Designing a nanobody against TusC

The starting design is a 126-residue nanobody directed at TusC, a sulfurtransferase complex subunit from Methylococcaceae. Nothing here was tested at the bench: the structures and all changes in binding come from computation.

Target sequence: MIKNFLFVMSQAPHDGAGVQETLDIILTTAAFDQSVSLLFLDDGVLQLHQRQQSEKVGLKDTAAIFQALQIYDVHEYFVESESLQHRGLKPGNLILPVQEVYRKDINALMRRFDRVISA

Starting nanobody: QVQLVESGGGLVQAGDSLRLSCAASGRITSISDIAWFRQAPGKEREFVAAIDLRDGSTYYADSVRGRFTISKDNAKNTVNLRMNSLKSEDTAIYYCAAVNFVPDYERGRASGYKYWGQGTQVTVSS

In silico complex, binder last:
């Protein structure tokens, strides 16, 4: 039976290790034929900003991260609108094609999933 | 990443039936809702019907309830709007719209939808 997983990304990037560990868990879950979606909240939206990723941590480039998600069939990405606004980020400047969701609707979004995992 | 193409519009007489189809392509596996909206000349775009692709629930504007039926055809990846007992006030450009997530209170609003087709004209003459 396929489970729908939502990974909630709420922490800013660290020195790169935390982001890679979270990505590994996401891809492993997807590799076992589970449906995986991502939701970015609070400082987690900073993981989507290409300049922030490059400056903080010698991470793999943006294209490699996006390609890995695509290969493992992870295509659904949500972001809290207010989290972007508070940090001066715009959807067009992000490394993933996200759908914005208002803060008041985040609980309704989360309820659509069988498992919600804080990462 | 999602493309929507409407078809089936045309000129019909009041009382006739017509079937519109919305063909979806691209990243369609994550689409949760597909809806039909319409826009008559000089009026704002208004909600007609929606279907929740995950559980099959359907929703209708009061002006079309009982006359129109929205349904999905999984084999063809289309959503259809069967319109019976057409009236002159049904004359409009009909648009297909889609989104990955819409809360209940936004389902009847154009702002709840991300992807839109080009529209198909339906003209009902008396």
């Amino acid at each position: 039976m396929i489970k729908n997983f939502l990974f909630v990304m709420s922490q800013a990037p660290h020195d790169g290790a935390g982001v890679q560990e979270t990505l590994d868990i996401i891809l492993t879950t997807a590799a076992f034929d589970q449906s995986v979606s991502l939701l970015f909240l609070d400082d987690g939206v900073l993981q989507l900003h290409q300049r922030q990723q490059s400056e903080k941590v010698g991470l793999k480039d943006t294209a490699a991260i996006f390609q890995a998600l695509q290969i493992y069939d992870v295509h659904e990405y949500f972001v809290e609108s207010e989290s972007l606004q508070h940090r001066g980020l715009k959807p067009g400047n992000l490394i993933l094609p996200v759908q914005e969701v208002y803060r008041k609707d985040i609980n309704a979004l989360m309820r659509r999933f069988d498992r919600v995992i804080s990462a | 990443q999602v493309q929507l193409v409407e078809s089936g519009g045309g000129l019909v007489q009041a009382g006739d039936s017509l079937r519109l189809s919305c063909a979806a392509s691209g990243r369609i596996t994550s689409i949760s809702d597909i809806a039909w909206f319409r826009q008559a000349p000089g009026k704002e775009r208004e909600f007609v019907a929606a279907i929740d692709l995950r559980d099959g629930s359907t929703y209708y504007a009061d002006s079309v309830r009982g006359r129109f039926t929205i349904s999905k055809d999984n084999a063809k990846n289309t959503v259809n709007l069967r319109m019976n007992s057409l009236k002159s006030e049904d004359t409009a450009i009909y648009y297909c719209a889609a989104v990955n997530f819409v809360p209940d209170y936004e389902r009847g609003r154009a702002s709840g939808y991300k992807y839109w087709g080009q529209g198909t004209q339906v003209t009902v003459s008396s």

Residues are numbered sequentially along each chain, not by an antibody scheme. In the binder's CDR3, Phe101 lies among target Phe78, Val101, Asp105, Ala108, Leu109 and Arg112, and its backbone hydrogen-bonds to target Gln99. Binder Pro103 and Tyr105 rest against the target helix carrying Asp105. Binder Arg27 in CDR1 hydrogen-bonds to target His75, while Arg54 in CDR2 lies against the like-charged target Arg112. Each variant is built on, and compared with, the current lead, which is initially this design.

What does F101Y do in the binder's CDR3?

Prediction: It is highly damaging. Phenylalanine sits in a largely nonpolar patch around target Phe78, Val101 and Leu109, whereas the tyrosine variant cannot be placed reliably on the target. The added hydroxyl may lack room or a polar partner there.

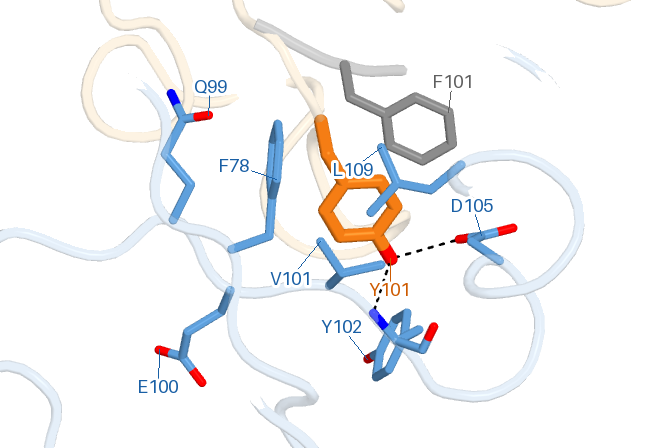
F101Y with target Phe78, Val101 and Leu109; in the close-ups, the old side chain is gray, the new one orange and target residues blue. Each close-up shows one of several predicted models, with close polar atoms joined by dashes; the text counts only contacts that most of the models share.

How does N100L, one position earlier, affect binding?

Prediction: It strengthens binding greatly. Asparagine only grazes target Glu76, Phe78 and Gln99. Leucine settles against target Glu76, Phe78 and Phe113, and its backbone hydrogen-bonds to target Arg112. A nonpolar side chain of this shape probably suits the aromatic rings better than an amide does. Elsewhere, binder Thr29 gains a hydrogen bond to target Ser35, and binder Lys114 one to the target His75 backbone. This variant becomes the current lead.

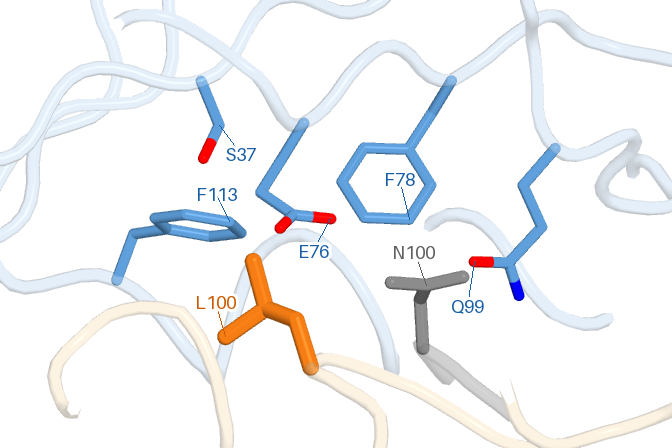
N100L with target Glu76, Phe78 and Phe113.

What follows from A110P, further along CDR3?

Prediction: The replacement is tolerated, with essentially no change. Neither alanine nor proline makes lasting contact with the target, and the loop apparently accommodates the stiffer backbone. The lead keeps alanine.

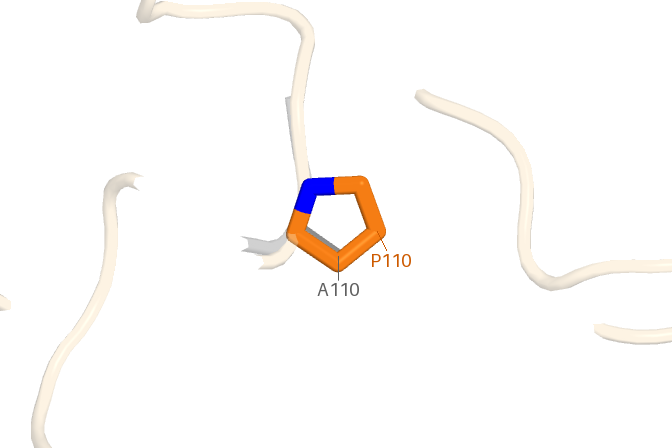
A110P, with no target residue near enough to show.

How does the lead respond to L100H?

Prediction: Binding weakens sharply. Histidine still meets target Glu76 and Phe78, but loses leucine's contact with target Phe113 and the backbone bond to target Arg112. Binder Thr29 also leaves target Ser35, although binder Asp52 gains a salt bridge to target Arg112. The flat, polar ring seems a poor match for this spot.

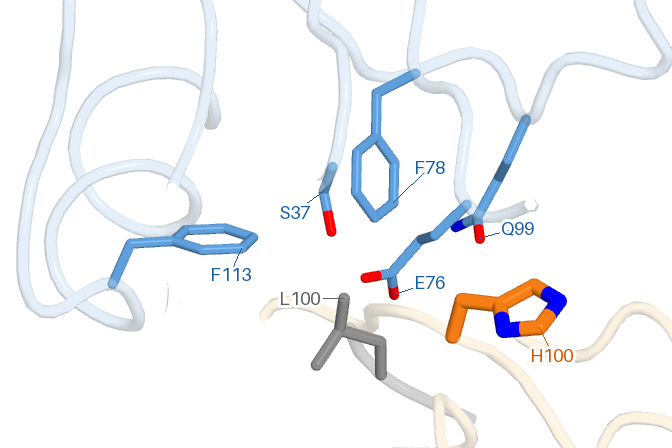
L100H with target Glu76, Phe78 and Phe113.

What is the effect of K114Y, near the end of CDR3?

Prediction: The damage is severe. Lysine forms a salt bridge with target Glu76 and a hydrogen bond to the target His75 backbone. Tyrosine keeps neither and lies against target Gln99 instead, while binder Thr29 loses target Ser35. The positive charge probably helps position the binder beside the glutamate.

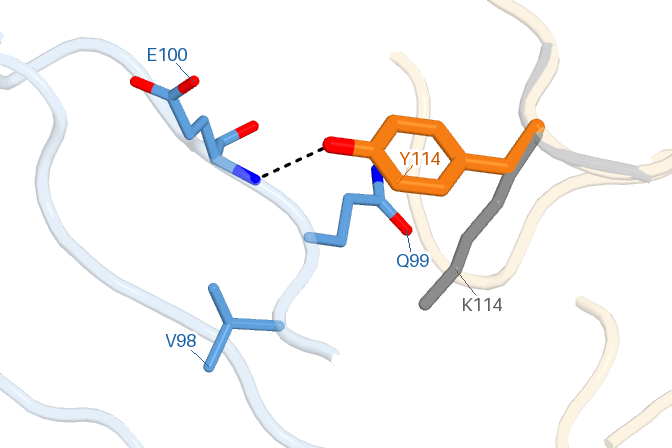
K114Y with target Val98, Gln99 and Glu100, the old binder overlaid on the new pose.

Turning to CDR1, what does S30N do?

Prediction: It weakens binding. Serine nestles against target Glu76 and hydrogen-bonds to it, whereas asparagine bonds to target Asn4. Binder Thr29 loses target Ser35, and the binder Leu100 backbone loses its bond to target Arg112. A small hydroxyl may fit beside the glutamate better than the larger amide.

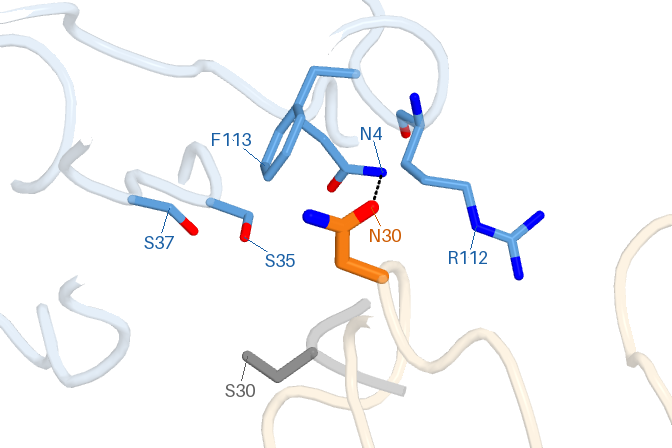
S30N with target Asn4, Ser35 and Ser37, the old binder overlaid on the new pose.

How does R27H, in the same loop, fare?

Prediction: It is tolerated, leaving binding much as it was. In the current lead, this arginine forms a salt bridge with target Asp73. Histidine keeps the contact without the bridge, suggesting that this charge pair contributes little. Arginine stays.

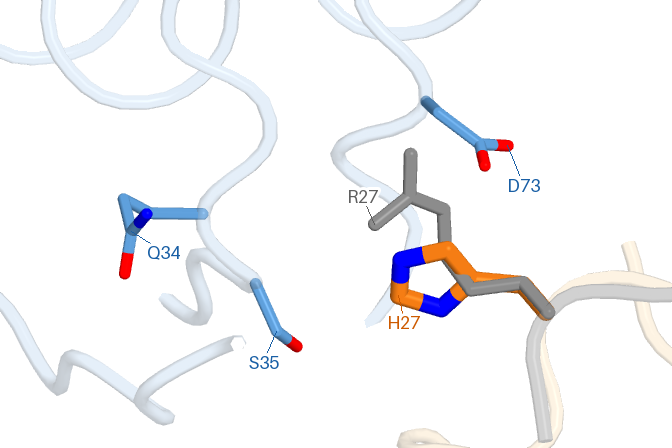
R27H with target Gln34, Ser35 and Asp73.

What happens with Y105M in CDR3?

Prediction: This replacement is damaging. Tyrosine lies against target Lys104 and Asp105 and hydrogen-bonds to the aspartate. Methionine, lacking both ring and hydroxyl, merely brushes the lysine. New interactions from binder Arg27 to the target Asp73 backbone and from binder Asp52 to target Arg112 evidently do not compensate.

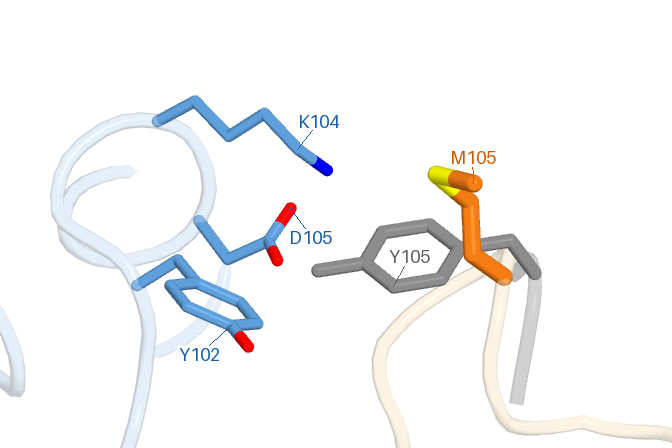
Y105M with target Tyr102, Lys104 and Asp105.

What comes of Y115G, at the end of CDR3?

Prediction: Binding is weaker. Tyrosine hydrogen-bonds to target Glu76, while glycine makes no stable contact. Binder Gln1 also loses target His75, and binder Thr29 loses target Ser35. The missing bond, a looser loop or both could be responsible.

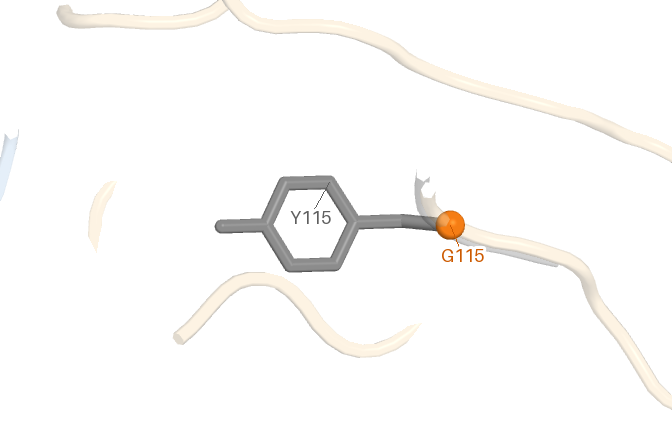
Y115G, with the old binder overlaid on the new pose and no target residue near enough to show.

What does F101Y do now that the binder carries Leu100?

Prediction: It is again highly damaging. Phenylalanine occupies the same patch as before, and with tyrosine no dependable binding arrangement emerges. The neighboring leucine does not appear to make the hydroxyl any more acceptable.

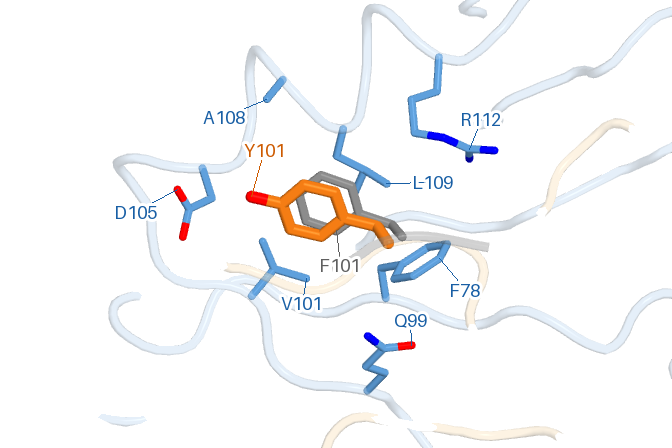
F101Y with target Phe78, Val101, Ala108 and Leu109.

Back in CDR1, how does S30R perform?

Prediction: It weakens binding. Arginine forms a salt bridge with target Asp73, bonds to that residue's backbone, and lies against target His75 and Glu76. However, serine's hydrogen bond to target Glu76 disappears, and binder Thr29 fits less closely against target Ser35. Asparagine lost the same bond, suggesting it matters more than the new contacts.

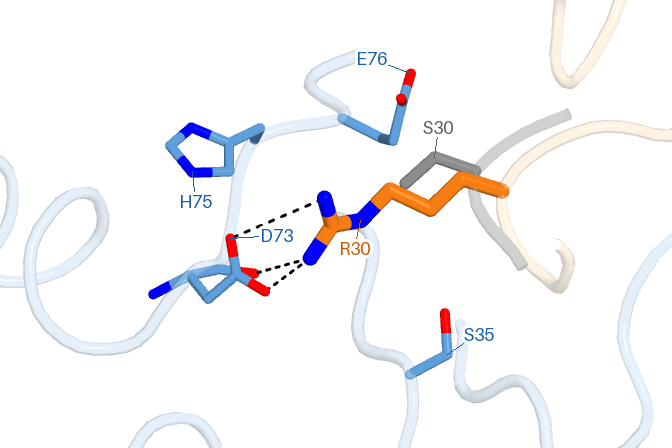
S30R with target Asp73, His75 and Glu76.

What is the result of S32G, also in CDR1?

Prediction: The replacement is advantageous. Serine hydrogen-bonds to target Arg112, which glycine hardly reaches, and binder Asp52 gains a salt bridge to that arginine. Removing the side chain may let the charges pair more comfortably. The same bridge appeared in variants predicted to bind less well, however, so it is at best a partial explanation. The N100L/S32G design becomes the current lead.

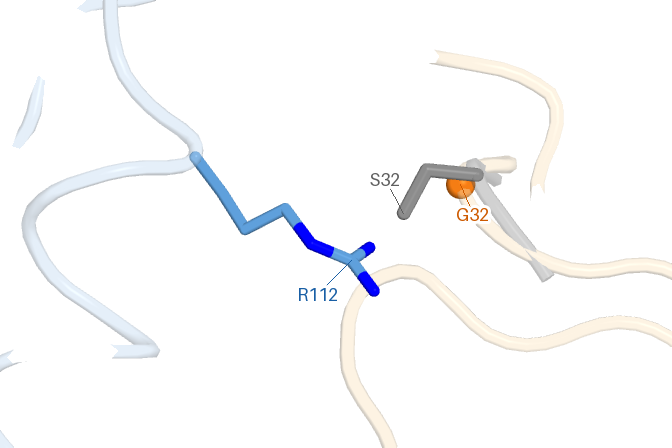
S32G with target Arg112.

What does T29F do to this lead?

Prediction: It is tolerated, with no real gain or loss. Phenylalanine keeps threonine's contact with target Ser35 but not its hydrogen bond. The binder Leu100 backbone loses its bond to target Arg112, and binder Arg107 approaches that like charge. The contacts do not explain why this costs so little. Threonine is retained.

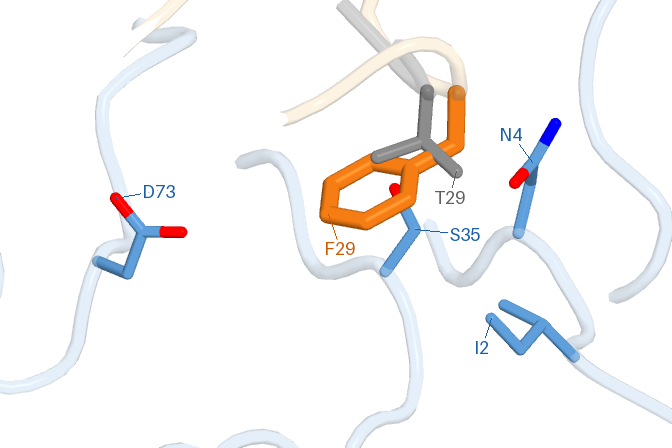
T29F with target Ile2, Asn4, Ser35 and Asp73.

How does L100I compare in CDR3?

Prediction: Binding weakens. Isoleucine meets target Glu76, Phe78 and Phe113 as leucine does, but lacks the backbone bond to target Arg112. Binder Thr29 loses target Ser35, and binder Ser30 loses its bond to target Glu76. Branching closer to the backbone may shift the binder, so shape seems to matter alongside nonpolar character.

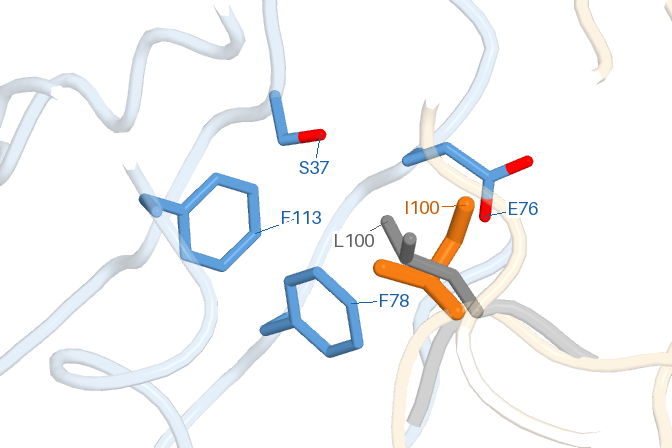
L100I with target Glu76, Phe78 and Phe113.

What is the consequence of F101P?

Prediction: It is severely damaging. The variant finds no credible placement on the target. Proline removes both the aromatic ring and the backbone NH, and it constrains the loop. Together with the tyrosine results, this suggests a site closely matched to phenylalanine.

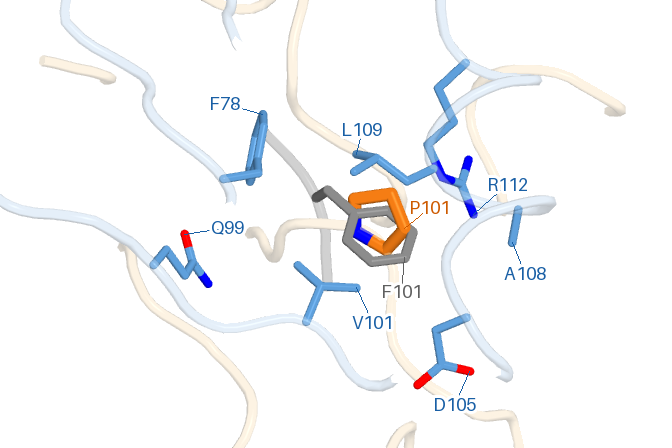
F101P with target Phe78, Gln99, Val101 and Leu109.

The best design overall is N100L/S32G. It is predicted to bind far more strongly than the starting nanobody, though its modelled interface is only moderately certain.

Final nanobody: QVQLVESGGGLVQAGDSLRLSCAASGRITSIGDIAWFRQAPGKEREFVAAIDLRDGSTYYADSVRGRFTISKDNAKNTVNLRMNSLKSEDTAIYYCAAVLFVPDYERGRASGYKYWGQGTQVTVSS

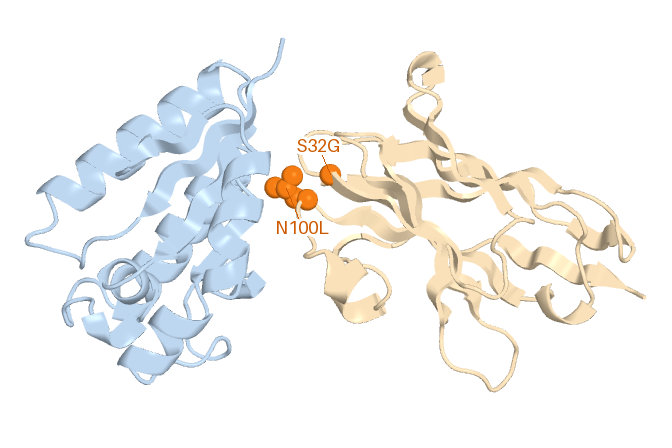
The final complex, with the target pale blue, the binder pale orange and the side chains that differ from the start as orange spheres.

On this target, the predictions favor a nonpolar core in CDR3: binder Phe101 against target Phe78, Val101 and Leu109, and binder Leu100 against target Phe78 and Phe113. Around it, they favor polar partners for acidic residues. Binder Ser30, Lys114 and Tyr115 offer target Glu76 a small hydroxyl, a positive charge and an aromatic hydroxyl, while binder Tyr105 serves target Asp105. Glycine is preferred to serine at binder position 32, in a design where binder Asp33 and Asp52 pair with target Arg112.

Binder positions 27, 29 and 110 accept the replacements tried without benefit. The predictions argue against tyrosine or proline at binder position 101, polar side chains or isoleucine at 100, larger side chains at 30, and replacements that strip the polar contacts from 105, 114 or 115.